The target was the PASTA domain of the serine/threonine-protein kinase PknB from Mycolicibacterium smegmatis: NPRNVQVPDVAEQSADDAQAALQNRGFKTVIDRQPDNEVPPGLVIGTDPEAGSELGAGEQVTINVST

The starting design was a helical minibinder of 94 residues: SPEERARAIAAAYRILAYLGRKYFEPGSPEAKKERRRRTMARLAEELLDLGVSAEEIYEIFREALIRALGPELEPAIEELIERVLAGAERRRRN

Co-folded model of the target and the binder:
Amino acid sequence: NPRNVQVPDVAEQSADDAQAALQNRGFKTVIDRQPDNEVPPGLVIGTDPEAGSELGAGEQVTINVST
Amino acid sequence: SPEERARAIAAAYRILAYLGRKYFEPGSPEAKKERRRRTMARLAEELLDLGVSAEEIYEIFREALIRALGPELEPAIEELIERVLAGAERRRRN
């Protein structure tokens, strides 16, 4: 499907920057805050689906933000 | 508020220690270094919005990064901070 778009790697960015990057690719975004032993509170741990995954435009990407 | 500012400064120490260690890892790709600088710039923008002066932000960044990385890297740390803070001021005013 030529309309598939890769999820960009947004780890270690602010939640706002990550959201903007994903929305600019056409994804819907949801913030999920979870504790992490290494990533400081407020920074993006990663996404679900993970970076490099291919999704259709308008599909949802969950942004995991350290708390 | 003074409480919000104090919390943001404490959080900045943790974030800077983490990003600084990753930034100076041998072999780090330039694209990842650029992303880390951008995140540091966003942190500086947040502190400016809370009323922390640019001079204070410089000293906070310098202290946090020297503590995390050691004094041997001080010249490289100062160069990084200058790049980050120049970018943050441009973005905030544009």

The site lay mostly on target loops, comprising D9, A11, E12, Q13 and the stretch E38, V39, P40 and P41, with D17 on a helix and L43 on a strand. It offered acidic side chains alongside a nonpolar patch. All structures and binding effects described here were computed, not measured.

In helix 1 of the starting binder, I15 rested against target P40 and L43, and L19 against target L43. Binder Y18 hydrogen-bonded to target E12 and lay against target E12, E38, V39 and P40. In helix 2, binder R35, R36 and R42 formed salt bridges with target D9, E12 and D17 respectively, while binder T39 hydrogen-bonded to the backbone of target E12. Each step made replacements in the current lead, the best binder so far, and was compared with it.

The first step was Y23→I. Predicted binding to the target, given this replacement, stayed level. Neither side chain made lasting contact with the target from this helix 1 position, which may explain why the aromatic ring was dispensable. Binder R14 came to rest on target P41 without evident benefit, and the starting design remained the current lead.

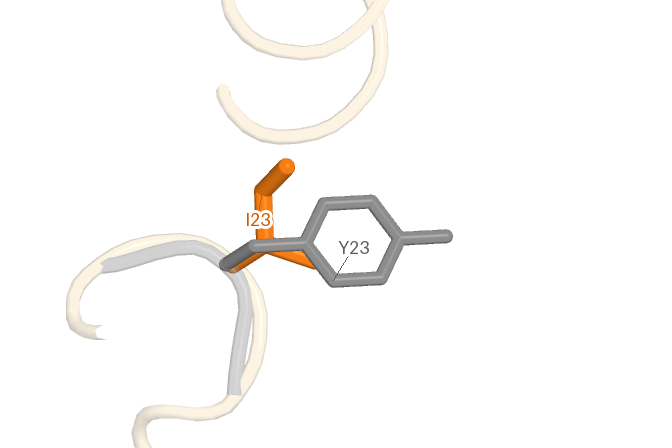
Binder Y23→I is shown with the old side chain gray and the new one orange; blue marks target residues in close-ups, though none is near enough here. In every panel, a dashed line is a polar contact in that particular model; the text goes by what most predictions agree on, which may be fewer bonds.

The mutant R14→M + Y18→L + K22→H + T39→V was classified by the prediction as strongly affinity-reducing. Binder R14 and K22 had only grazed the target, but Y18 and T39 had both hydrogen-bonded to target E12. Leucine and valine lack the hydroxyl groups for such bonds, a plausible cause of the loss. However, the mutant could not be placed reliably on the target, and no single replacement could be blamed. The set was discarded.

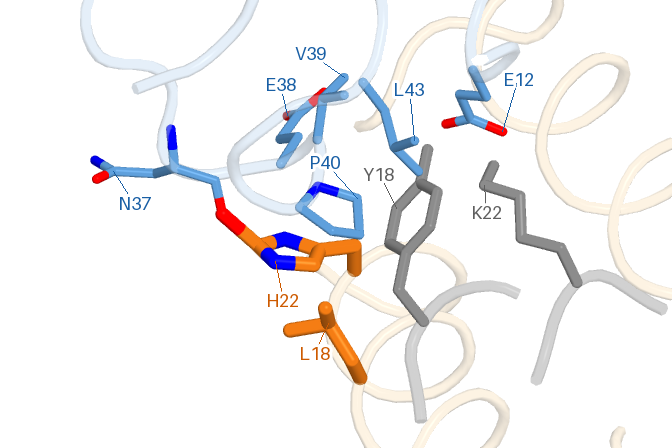
Binder Y18→L and K22→H are shown with target E12, N37, E38, V39, P40 and L43.

Next, R37→E + L69→V + I77→M + V84→A was examined. Modelled binding was essentially unaffected, and the set was not kept. None of these positions in helices 2 to 4 engaged the target before or after. Elsewhere, binder R42 and R91 gained salt bridges to target D16 and D17 respectively, while binder I15 lost its contact with target P40 and binder L19 with target L43. The gains and losses may have offset each other.

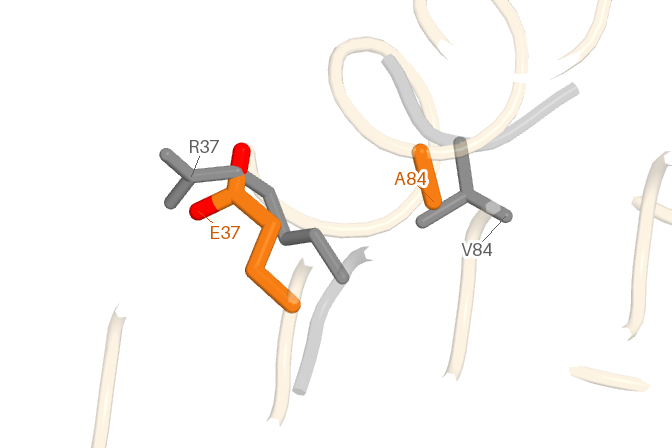
Binder R37→E and V84→A are shown, with no target residue close enough to draw.

Given E82→D, the binder's predicted affinity held steady. This replacement shortened a helix 4 side chain while preserving its negative charge, and neither version made regular contact with the target. The current lead was unchanged.

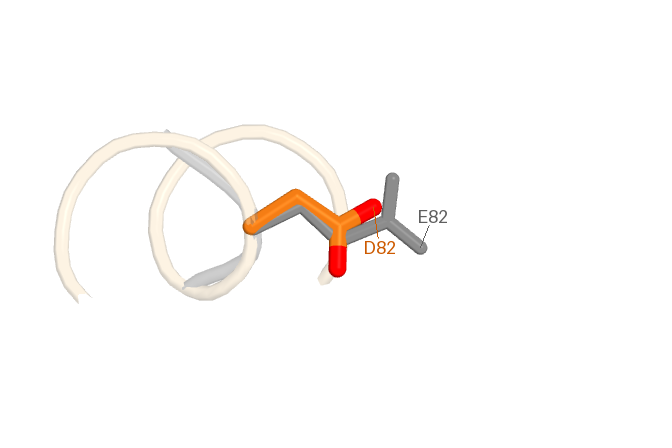
Binder E82→D is shown, with no target residue within drawing range.

The Y18→H + T39→G mutant was computed to be strongly affinity-reducing and was dropped. No dependable bound arrangement emerged, so the explanation rested on the old contacts. Histidine is shorter than tyrosine and may have failed to span target E12 and the nonpolar patch. Glycine removed the hydroxyl that had reached the backbone of target E12, and it also tends to destabilize helices. Either replacement, or both, could have been responsible.

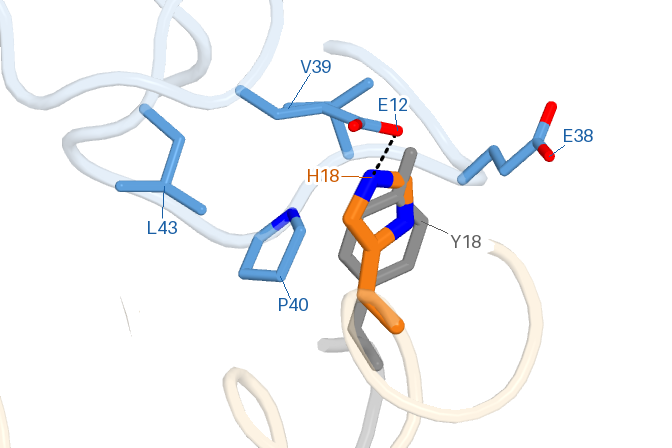
Binder Y18→H is shown with target E12, E38, V39, P40 and L43.

The following step examined Y18→F + E82→D. Predicted binding was diminished, and the pair was rejected. Phenylalanine preserved the ring's packing and also reached target L43, but it could not hydrogen-bond to target E12. Binder K22 gained a salt bridge to that glutamate, while binder L19 lost contact with target L43. Because E82→D alone had been neutral, the comparison pointed to Y18→F and suggested that the tyrosine hydroxyl supplied something that packing alone could not.

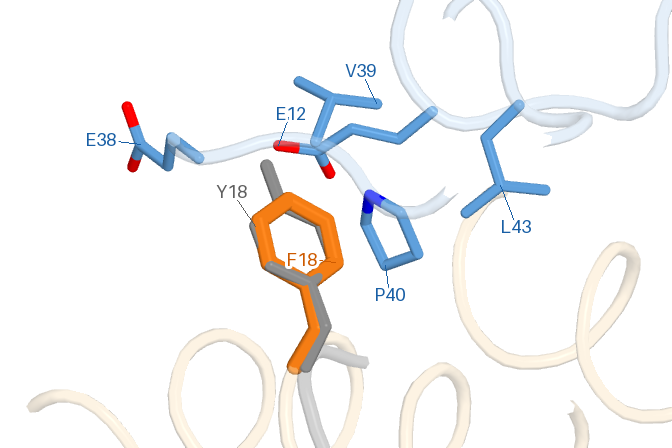
Binder Y18→F is shown among target E12, E38, V39, P40 and L43.

With L19→R + R35→H, expected binding dropped sharply. Binder L19 had lain against target L43, and binder R35 had paired with target D9 while touching target Q13. The pair thus put a charge at a nonpolar contact and exchanged a long, positive side chain for a shorter, mostly neutral one. Either could have been costly, but the modelled complex was too uncertain to establish new contacts. Neither was retained.

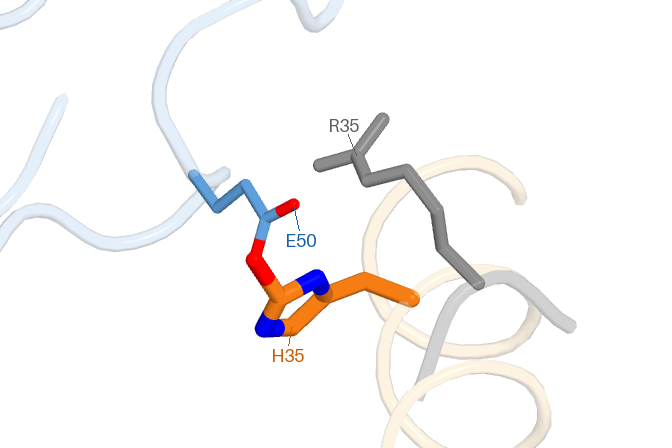
Binder R35→H is shown with target E50, with the old binder superimposed on the new pose.

The mutant R67→E + A76→E was classified as slightly affinity-enhancing in the model and became the current lead. These positions, in helices 3 and 4, had no persistent target contact before or after. The contacts did not explain the small gain, which came even though the binder grew more negative and the site was acidic.

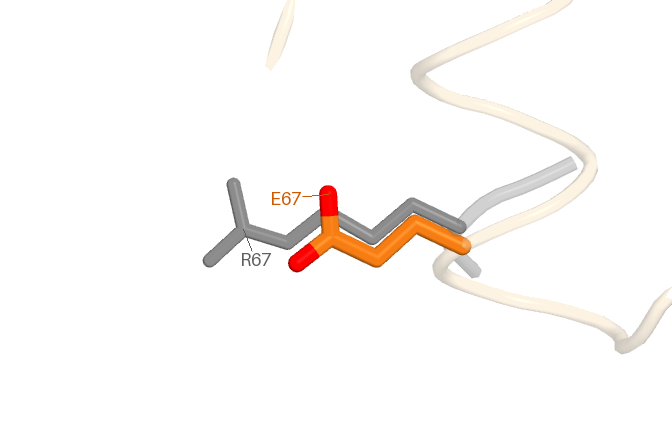
Binder R67→E is shown, with no target residue near enough to appear.

Then R38→Y was examined. Computed binding was slightly enhanced by it, and it was carried forward. On binder helix 2, the arginine had brushed target Q13 and D17, and the tyrosine only skimmed D17. More changed elsewhere: binder K22 formed a salt bridge with target E38, and binder L19 shifted from target L43 to E12. Binder R35 gained a salt bridge to target E12 while losing its packing against target D9 and Q13. The benefit may therefore have been indirect.

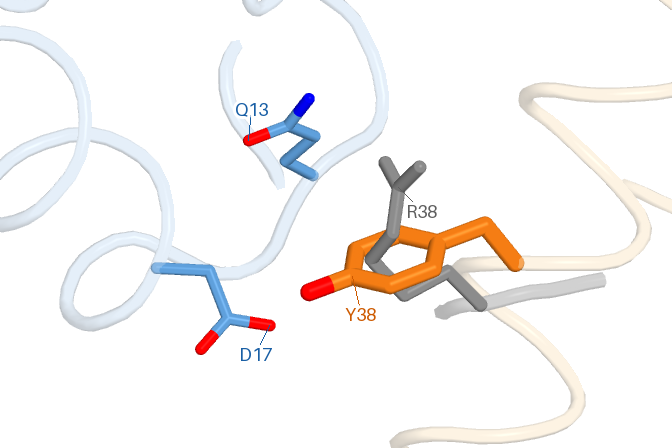
Binder R38→Y is shown with target Q13 and D17.

Predicted binding fell with R36→H, so the arginine stayed. Histidine at this helix 2 position still touched target E12 and hydrogen-bonded to it, but the salt bridge was gone. Binder R35 also lost its bridge to target E12, and binder L19 lost its packing there. The glutamate appeared to favor a positively charged partner over one that was merely polar.

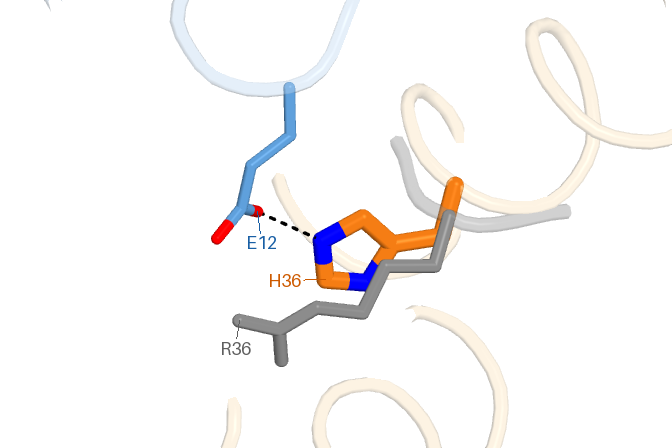
Binder R36→H is shown beside target E12.

The R62→L mutant was predicted to be strongly affinity-reducing and was set aside. Binder R62, in helix 3, had made no sustained target contact, yet the mutant had no reliable placement on the target. The contacts offered no explanation. One possibility was that the arginine helped support the binder's own fold.

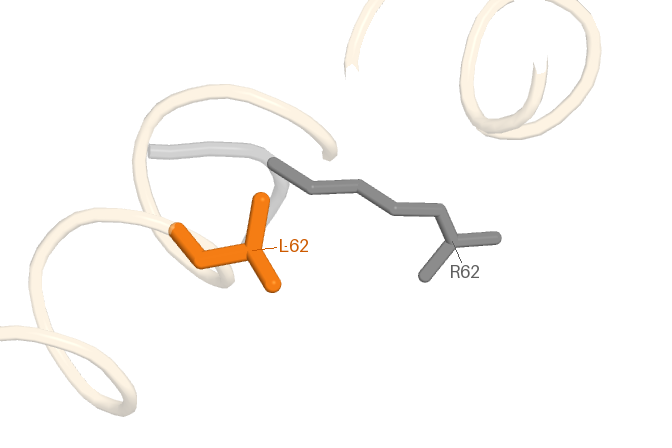
Binder R62→L is shown with the old binder overlaid on the new pose and no target residue close enough to draw.

Another step examined L19→H. Modelled binding was greatly diminished by it, and the leucine was retained. In the current lead, binder L19 lay against target E12; with histidine, the bound arrangement became uncertain. This isolated replacement suggested that the position suited an aliphatic side chain better than a polar ring, consistent with the earlier loss when arginine was tried there as part of a pair.

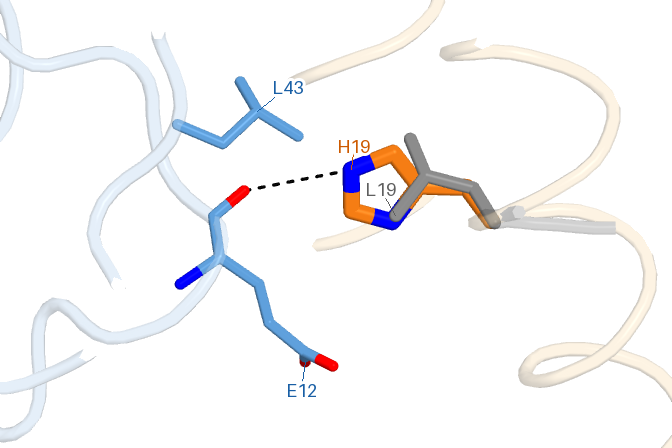
Binder L19→H is shown with target E12 and L43.

Given L16→M + R37→E + L43→T + I81→V in the binder, predicted affinity stayed about level. None of the old or new side chains held a target contact. Binder R14 gained packing against target P41, while binder R35 lost its salt bridge to target E12, possibly an even trade. The set was tolerated but not adopted.

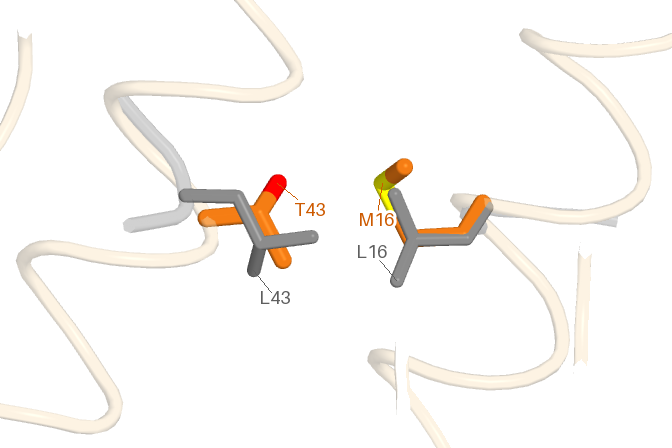
Binder L16→M and L43→T are shown, with no target residue in drawing range.

The binder mutant A8→M + A11→L + L43→T + R92→L was classified by the prediction as affinity-enhancing and became the current lead. Of the new side chains, only L11 in helix 1 reached the target, settling against P41 where alanine had made no lasting contact. Binder R14 also met target P41, and binder Y38 and R35 packed against target D17 and D9 respectively. The salt bridges from binder K22 to target E38 and from binder R35 to target E12 were lost. Covering a nonpolar proline ring with leucine was a plausible source of the gain, but no variant isolated that replacement.

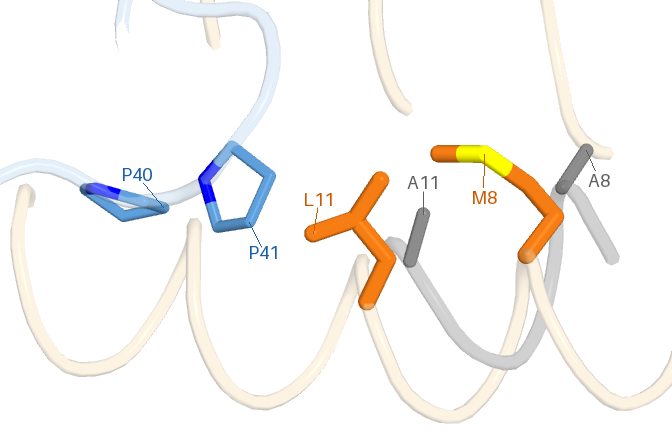
Binder A11→L and A8→M are shown with target P40 and P41.

The set Y18→F + Y38→V + T39→S + E79→R was then examined. Expected binding was diminished, and the current lead stood. Binder F18 again kept the ring's packing but lacked the hydrogen bond to target E12, and the smaller binder V38 scarcely reached target D17. Binder S39 preserved the bond to the backbone of target E12, while position 79 stayed out of the interface. The result agreed with the earlier Y18→F step, although the other replacements may have contributed.

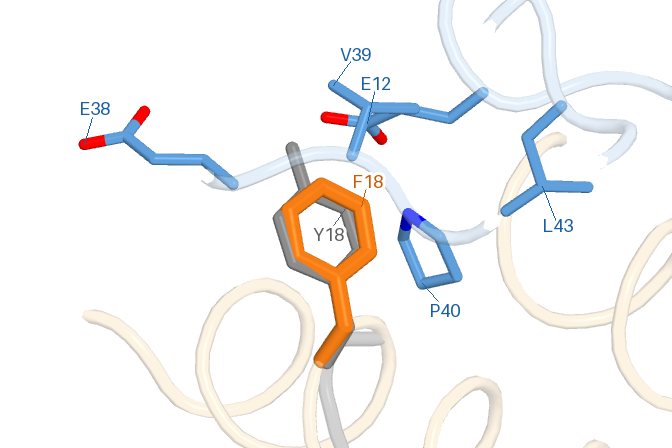
Binder Y18→F is shown against target E12, E38, V39, P40 and L43.

The best design overall carried A8→M + A11→L + R38→Y + L43→T + R67→E + A76→E + R92→L. It was predicted to bind far better than the starting design, and its interface was modelled with confidence.

Its sequence was: SPEERARMIALAYRILAYLGRKYFEPGSPEAKKERRRYTMARTAEELLDLGVSAEEIYEIFREALIEALGPELEPEIEELIERVLAGAERRLRN

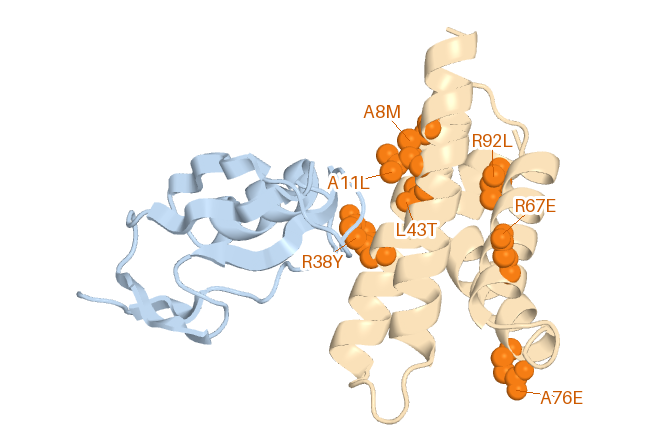
The whole final complex is shown with the target pale blue, the binder pale orange and the side chains that differ from the start as orange spheres.

Overall, the predictions favored a binder that surrounded target E12 and covered the neighboring nonpolar patch. Around target E12, that meant a tyrosine at binder position 18 for both ring and hydroxyl, an arginine at 36 for charge, and a leucine at 19. A hydroxyl at binder position 39 maintained the backbone hydrogen bond, though it was never tested alone. Over target P40, P41 and L43, the favored design placed the nonpolar binder residues L11 and I15, assisted by R14. Along helix 2, it paired binder R35 and R42 with target D9 and D17, and laid the aromatic binder Y38 against target D17.

The predictions disfavored removing the hydroxyl of binder Y18, putting a polar side chain at position 19, or giving up the charge at 36. They also disfavored leucine in place of binder R62, so a position without target contacts was not necessarily safe to replace.